How can a small helical protein grip a surface that is oily in one part and charged in another? That is the problem posed by this heavy metal-binding domain-containing protein from an Actinomycetes bacterium. Its strands expose aromatic and aliphatic side chains, while a nearby helix mixes acids, bases and amides.

Target sequence, possibly a single domain: MINSPDEVTVVTTDHIVDEEIAETYGYVSSTSLSYFIVFKGRTVENSLDRAFNKIQFQAFREGADAIVGVRTHLEFQSQFLLITRVNVFMEGTMVVTKDEK

Starting minibinder: SEIDEFLEAVRELIEEVKSMPVYSEKHKEFNIDTLNDFKEALEYVLAKLADDPDAEDYKEEARELIAAIEERIAYLEAQ

Folding the sequences together gives this model.
Amino acid sequence: MINSPDEVTVVTTDHIVDEEIAETYGYVSSTSLSYFIVFKGRTVENSLDRAFNKIQFQAFREGADAIVGVRTHLEFQSQFLLITRVNVFMEGTMVVTKDEK
Amino acid sequence: SEIDEFLEAVRELIEEVKSMPVYSEKHKEFNIDTLNDFKEALEYVLAKLADDPDAEDYKEEARELIAAIEERIAYLEAQ
């Protein structure tokens, strides 16, 4: 059992090392949007982290302890004034890794 | 316009940050960093539009959003 969204395991594989999938709780997705000023190199990372935090929070709220098969899609659009719009889409499958549920 | 889309995106971010409970000190610090990043983007846009007489409505909205961001940061820092 986990006590915080931060404890939800997120992996791109369909399994978690040394654990079994006990139940599948279904599809989860999130989006995030950031604006990247060329000389501020952390904006893309922030957008990825936001999408990641959102998917973790949703899984935690549903009672899952992990998300497997996670895929991330990034889209960059030139905007104006050296600002680039960054769209992040993240999706996966919510699971419980114990025999209990 | 692209400026309209940008301002709408910032407004949505502020509401998103407000809608999620803060569940750790690390999560609080992340929210503050995120809000500051968007505040810096708003300030950048304000500076670029400073001399544009046709952009006054945009500039006023950007100022309102900066104020909302500052209010939320202050709330988070008090937690």

Every structure and every verdict on binding here comes from computation, not measurement. Each trial alters the template, meaning the best design so far, and is compared with it. All substitutions are in the binder.

Trial 1. Assume E2I+E5D+F6Q+F30Y is introduced. Is binding predicted to drop?

Result: Yes, steeply, and the variant cannot be placed reliably. In the template's first helix, E2 rests on target F80, E5 pairs with target R85 and F6 lies against target Y35. F30, in the second helix, covers target D49 and R50. Shortening the acid and losing the F6 ring could both hurt, but their effects cannot be separated.

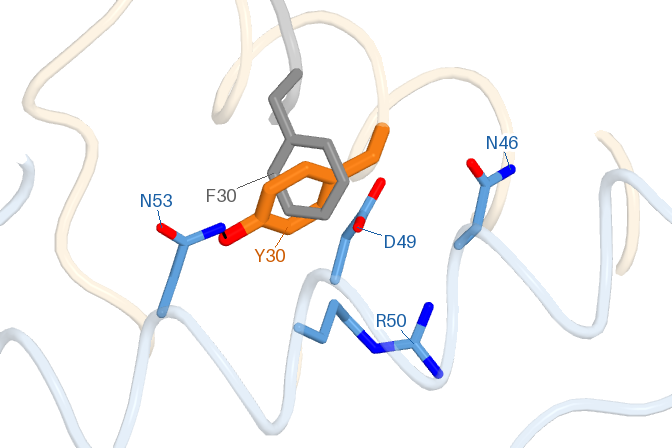
F30Y near target N46, D49, R50 and N53, with the old side chain gray, the new one orange and target residues blue. In every panel, a dashed line is a polar contact in that particular model; the text follows the consensus of the predictions, so the two can differ.

Trial 2. Should E16K+M20P+Y23A+F38D go into affinity maturation?

Result: No; predicted binding collapses, leaving no dependable pose. E16 forms a salt bridge with target K54, which a lysine would repel. The other substitutions remove bulky side chains from the target: M20 from F57, Y23 from P5 and D6, and F38 from Y35.

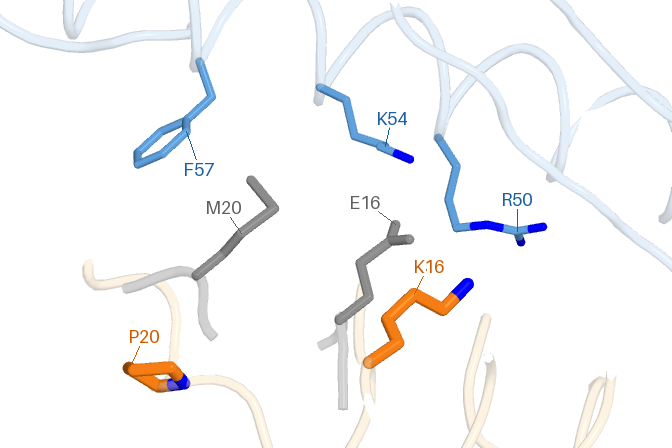
E16K+M20P laid onto the earlier design's pose, near target R50, K54 and F57.

Trial 3. What does H27M+T34E+Y44K+A47E do to affinity?

Result: It is predicted to reduce it greatly, and the binder's position becomes uncertain. H27 and A47 have no lasting target contact, while T34 hydrogen-bonds to target N46. Y44 nestles among target I37, F39, L81 and I83, so putting a charge there is a plausible cause.

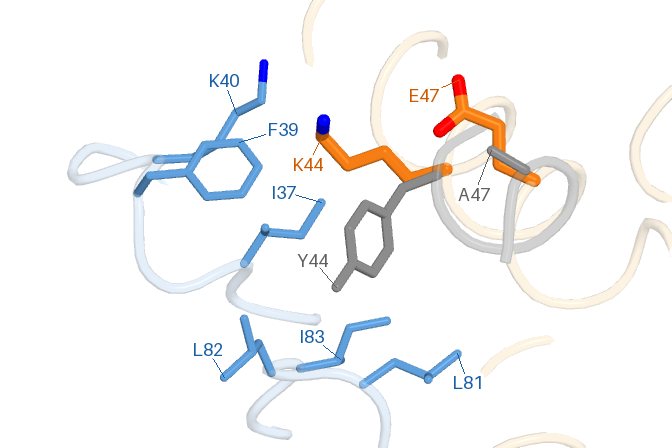
Y44K+A47E laid onto the earlier design's pose, near target I37, F39, L81 and I83.

Trial 4. Suppose D33R is made. Is binding expected to weaken?

Result: No, it is predicted to strengthen, and this variant becomes the template. D33, in the second helix, holds no steady contact, whereas R33 lies against target N46 and forms a salt bridge with target D49. Greater reach and a complementary charge probably explain the gain. Elsewhere, binder E16 gains a salt bridge to target R50, which binder L13 and F30 release.

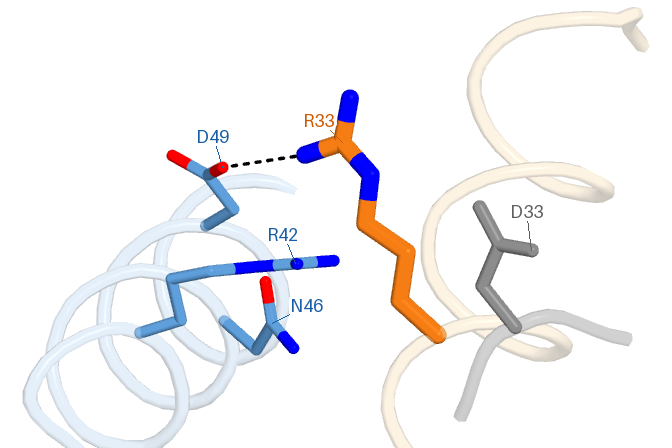
D33R near target R42, N46 and D49.

Trial 5. Is E2V+A9V+Y23F+S24R worth carrying forward?

Result: No; modelled binding falls sharply, with no trustworthy complex. E2 lies on target Q79 and F80, and A9 on target Y35. In the binder's loop, Y23 hydrogen-bonds to target N53 and S24 to target D6. Losing both hydroxyls may loosen that loop, although the valines could also contribute.

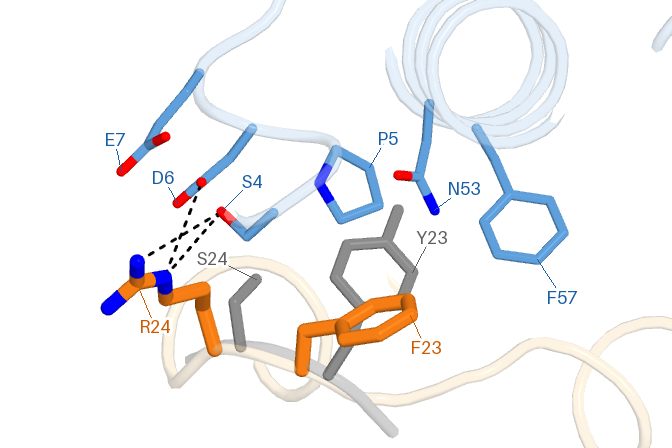
Y23F+S24R near target P5, D6, N53 and F57.

Trial 6. A basic question: how does A9I+P21L+Y23H+F38V affect affinity?

Result: Predicted affinity is far lower, and no clear binding mode emerges. Isoleucine may crowd target Y35, while valine offers less than F38 to cover target L33, S34 and Y35. P21 only grazes target F57, but Y23 sits against it and target P5, where histidine would be smaller and more polar.

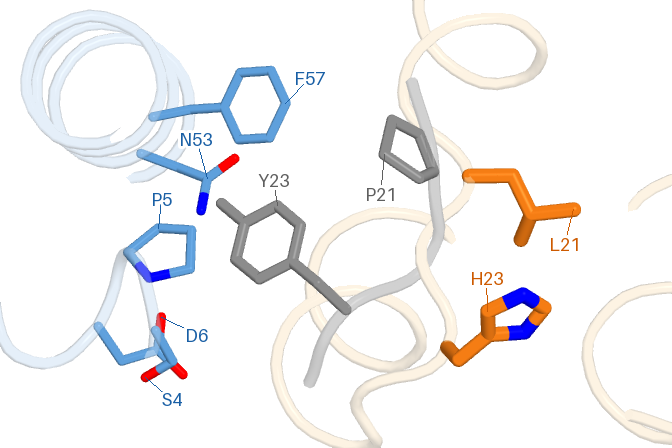
Y23H+P21L near target P5, D6, N53 and F57.

Trial 7. Assume Y23L+D37H+Y44M+V45L is introduced. Does predicted binding drop?

Result: Yes, heavily, and the pose is unresolved. Y23, D37 and Y44 hydrogen-bond to target N53, N46 and the L81 backbone, respectively, and V45 touches target F80. Leucine and methionine keep the tyrosines' hydrophobic character but lack their rings and hydroxyls, which may matter.

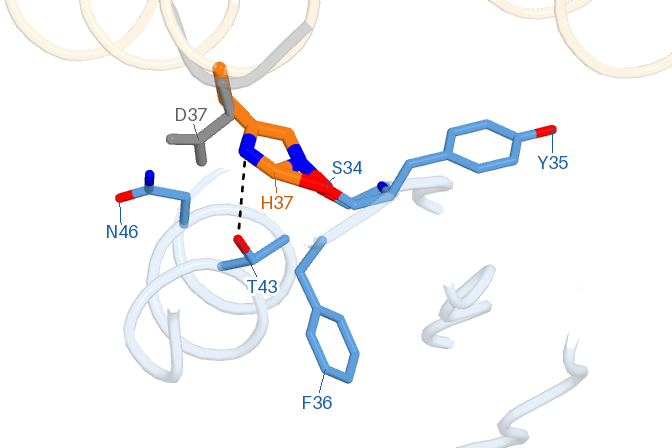
D37H near target Y35, F36, T43 and N46.

Trial 8. Should K28R join the design?

Result: No; it is predicted to undermine binding. Neither side chain at this second-helix position keeps contact with the target. Some changes from trial 4 reverse, including the salt bridge from binder E16 to target R50, but the contacts do not show why.

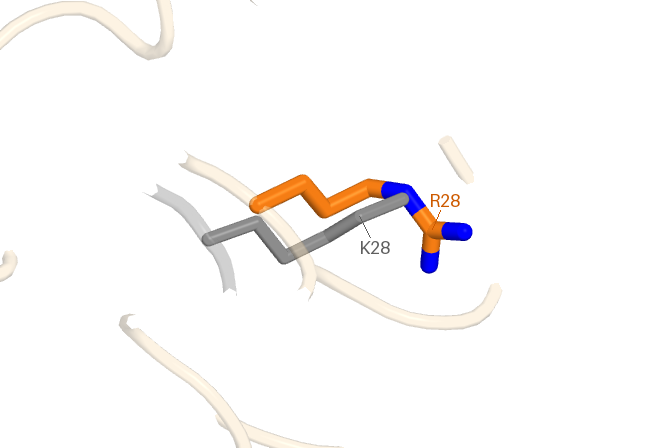
K28R, with no target residue close enough to draw.

Trial 9. What does Y23A+F30Y+R33Y+F38D do to affinity?

Result: It reduces predicted affinity. A23 loses touch with the target, D38 only brushes target S34 and Y35, and Y33 lies on target R42 and N46 without the salt bridge to D49. Y30 adds a backbone hydrogen bond with target N46, apparently too little to compensate. A pose survives, so Y23A and F38D need not abolish one, even though both appear in trial 2.

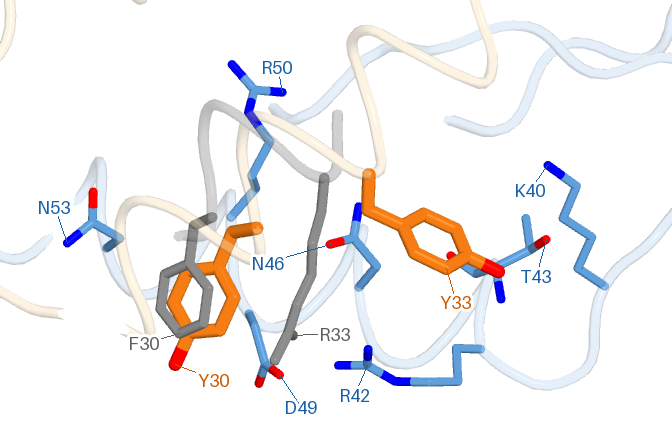
F30Y+R33Y near target R42, N46, D49 and N53.

Trial 10. Suppose F6Y is made alone. Is binding predicted to drop?

Result: Yes, by a large margin. Both rings lie against target Y35 and F80, so the local contacts do not explain it. Elsewhere, the salt bridge from binder E5 to target R85 and the hydrogen bond from binder H27 to target N53 disappear.

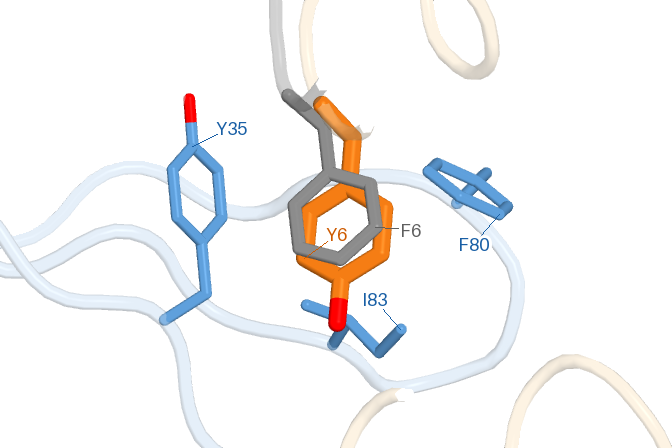
F6Y near target Y35, F80 and I83.

Trial 11. Should F6Y+A9G+T34D+Y44W go into affinity maturation?

Result: Yes; it is predicted to boost binding and becomes the template. W44 keeps the hydrogen bond to the target L81 backbone, and its larger ring extends to target L82. D34 turns a simple contact with target R50 into a salt bridge. Y6 now also reaches target I83, while G9 scarcely meets target Y35.

Because F6Y alone is predicted to be harmful, its companions either outweigh it or help accommodate it. No single substitution can take the credit.

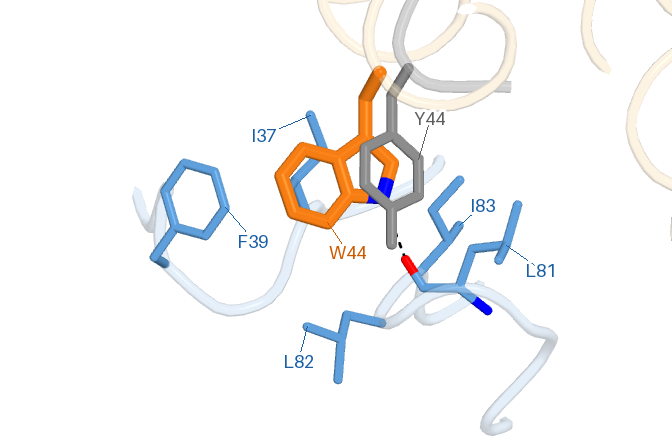
Y44W near target I37, L81, L82 and I83.

Trial 12. How does Y23I+S24G+F30Y+L49A change affinity?

Result: Computed affinity plunges, and the binder has no reliable placement. Y23 spans target P5, D6 and F57, and S24 hydrogen-bonds to that D6. Removing the ring and the serine side chain may unfasten the loop. F30 covers target N46, D49 and R50, while L49 just skims target L81.

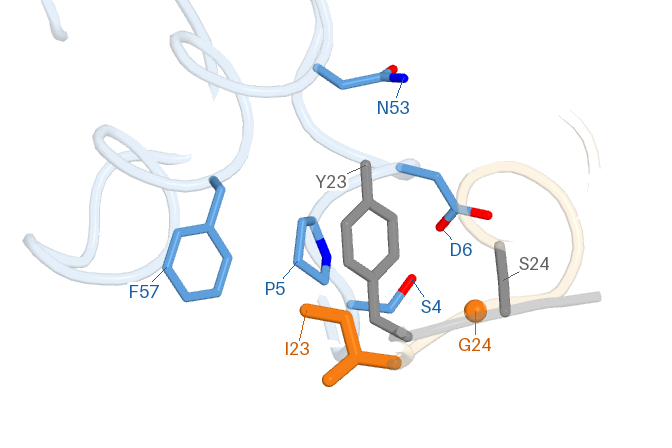
Y23I+S24G near target P5, D6 and F57.

Trial 13. Assume Y6R+Y23I+D37N+E40A is introduced. Is binding expected to fall?

Result: Yes, drastically, with the pose left in doubt. Arginine brings charge to where Y6 meets target Y35, F80 and I83, and the Y23 ring is again removed. D37, which hydrogen-bonds to target N46, loses its charge, and alanine cannot replace E40's salt bridge to target K40. Any of these could contribute.

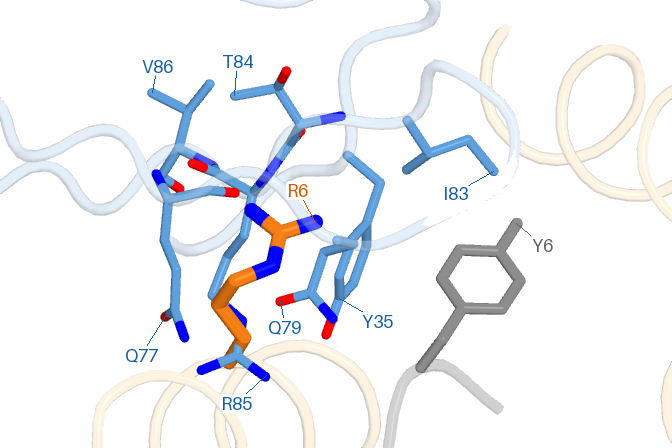
Y6R laid onto the earlier design's pose, near target Y35, I83 and R85.

Trial 14. Is K26Y worth adopting?

Result: No; predicted binding is much weaker. Neither side chain holds on to the target from this second-helix position. However, binder M20 moves from target F57 to R50, and binder S24 loses its hydrogen bond to target D6, suggesting an indirect disturbance of the loop.

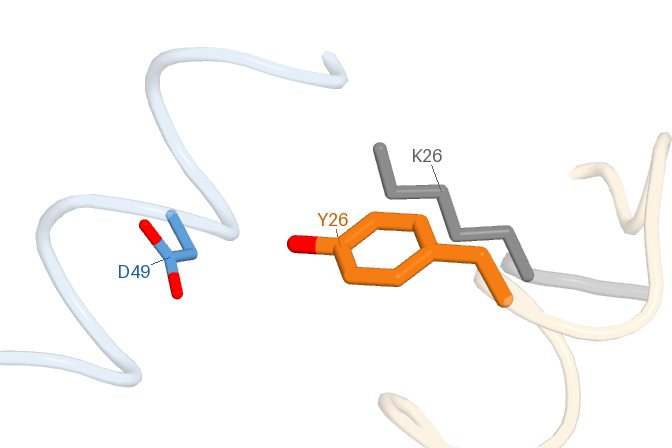
K26Y near target D49.

Trial 15. What does E2T+F38N+A41V+P53E do to affinity?

Result: It is predicted to raise it, and this variant becomes the template. V41 adds target I83 to alanine's contact with target I37, plausibly filling the hydrophobic patch better. T2 touches target Q79 as well as F80. N38 gives up the ring's contact with target R50 and only brushes target S34 and Y35, while position 53 stays off the interface. The gain belongs to the set, and comes despite losing the salt bridge from binder E40 to target K40.

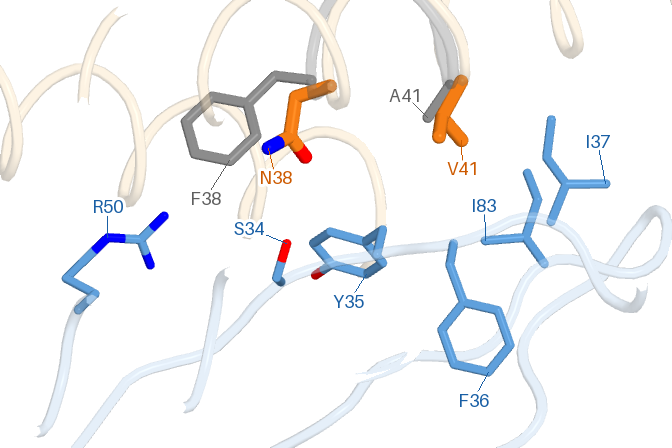
A41V+F38N near target Y35, I37, R50 and I83.

Trial 16. Suppose V10P+M20Q+V45F+K48F is made. Is binding predicted to drop?

Result: Yes, severely. P10 loses valine's contact with target Y35 and probably distorts the first helix, where binder E5 and E8 make new polar contacts. Q20 only grazes target K54 and F57, against which methionine fits. F45 loses target F80, though F48 keeps target L81. Larger hydrophobic side chains do not guarantee more contact.

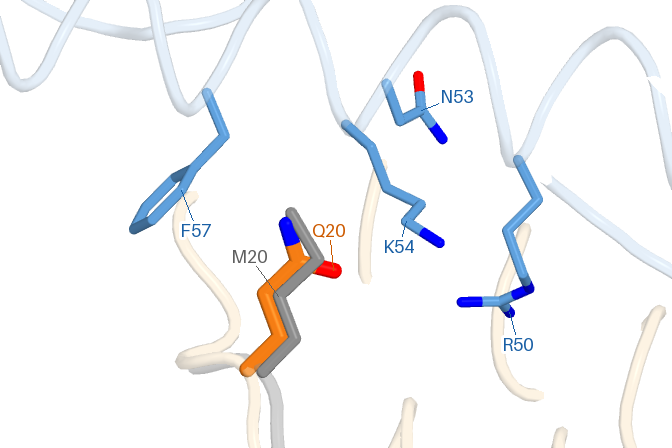
M20Q near target R50, K54 and F57.

Trial 17. Should K26Y go into the present template?

Result: No; it is again predicted to weaken binding greatly. K26 lightly touches target D6, whereas Y26 lightly touches target D49 and N53, and binder R33 loses contact with target E45. Lysine's charge may suit the acidic surroundings, but such faint contacts explain little of so large a loss.

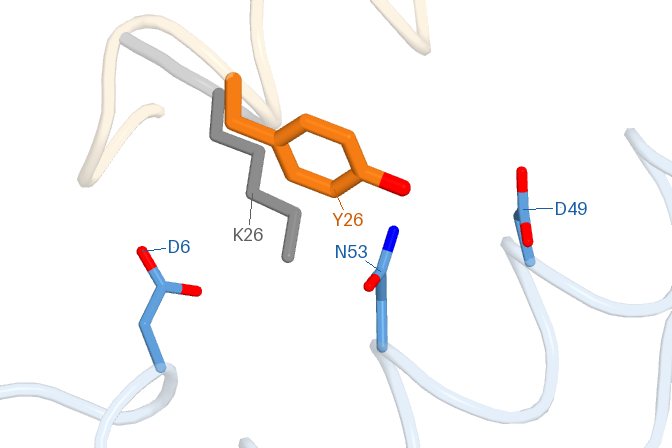
K26Y near target D6, D49 and N53.

The best design overall comes from trial 15 and carries E2T+F6Y+A9G+D33R+T34D+F38N+A41V+Y44W+P53E. Its modelled interface is confident, and it is predicted to bind far better than the start.

Final sequence: STIDEYLEGVRELIEEVKSMPVYSEKHKEFNIRDLNDNKEVLEWVLAKLADDEDAEDYKEEARELIAAIEERIAYLEAQ

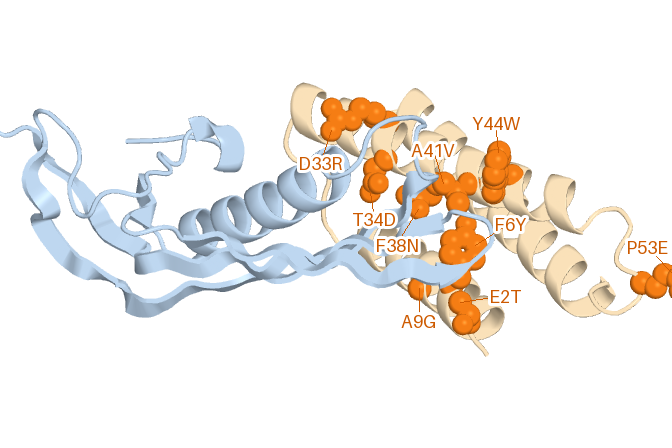
The final complex, with the target pale blue, the binder pale orange and side chains that differ from the start as orange spheres.

What does this target want from a binder? Over the target's Y35, I37 and F80 to I83, the predictions favor close hydrophobic packing: an aromatic at binder position 6, valines at 10, 41 and 45, and a large ring at 44 that can hydrogen-bond to the target L81 backbone.

Along the target's charged helix, they favor complementary charges. Binder R33 pairs with target E45 and D49, binder D34 with target R50, binder D37 with target R42, and binder E16 with target K54, while binder F30 covers target N46, D49 and R50. The binder's loop completes the interface, with M20, P21 and Y23 on target F57 and S24 bonded to target D6. Only D33R is shown to improve predicted binding on its own, so the other preferences are less certain.

The predictions argue against charges at binder positions 6 and 44, proline within the first helix and replacement of Y23, although these are only tested in combinations. They also disfavor K26Y and K28R, despite how little those positions touch the target, and F6Y made without its companion substitutions.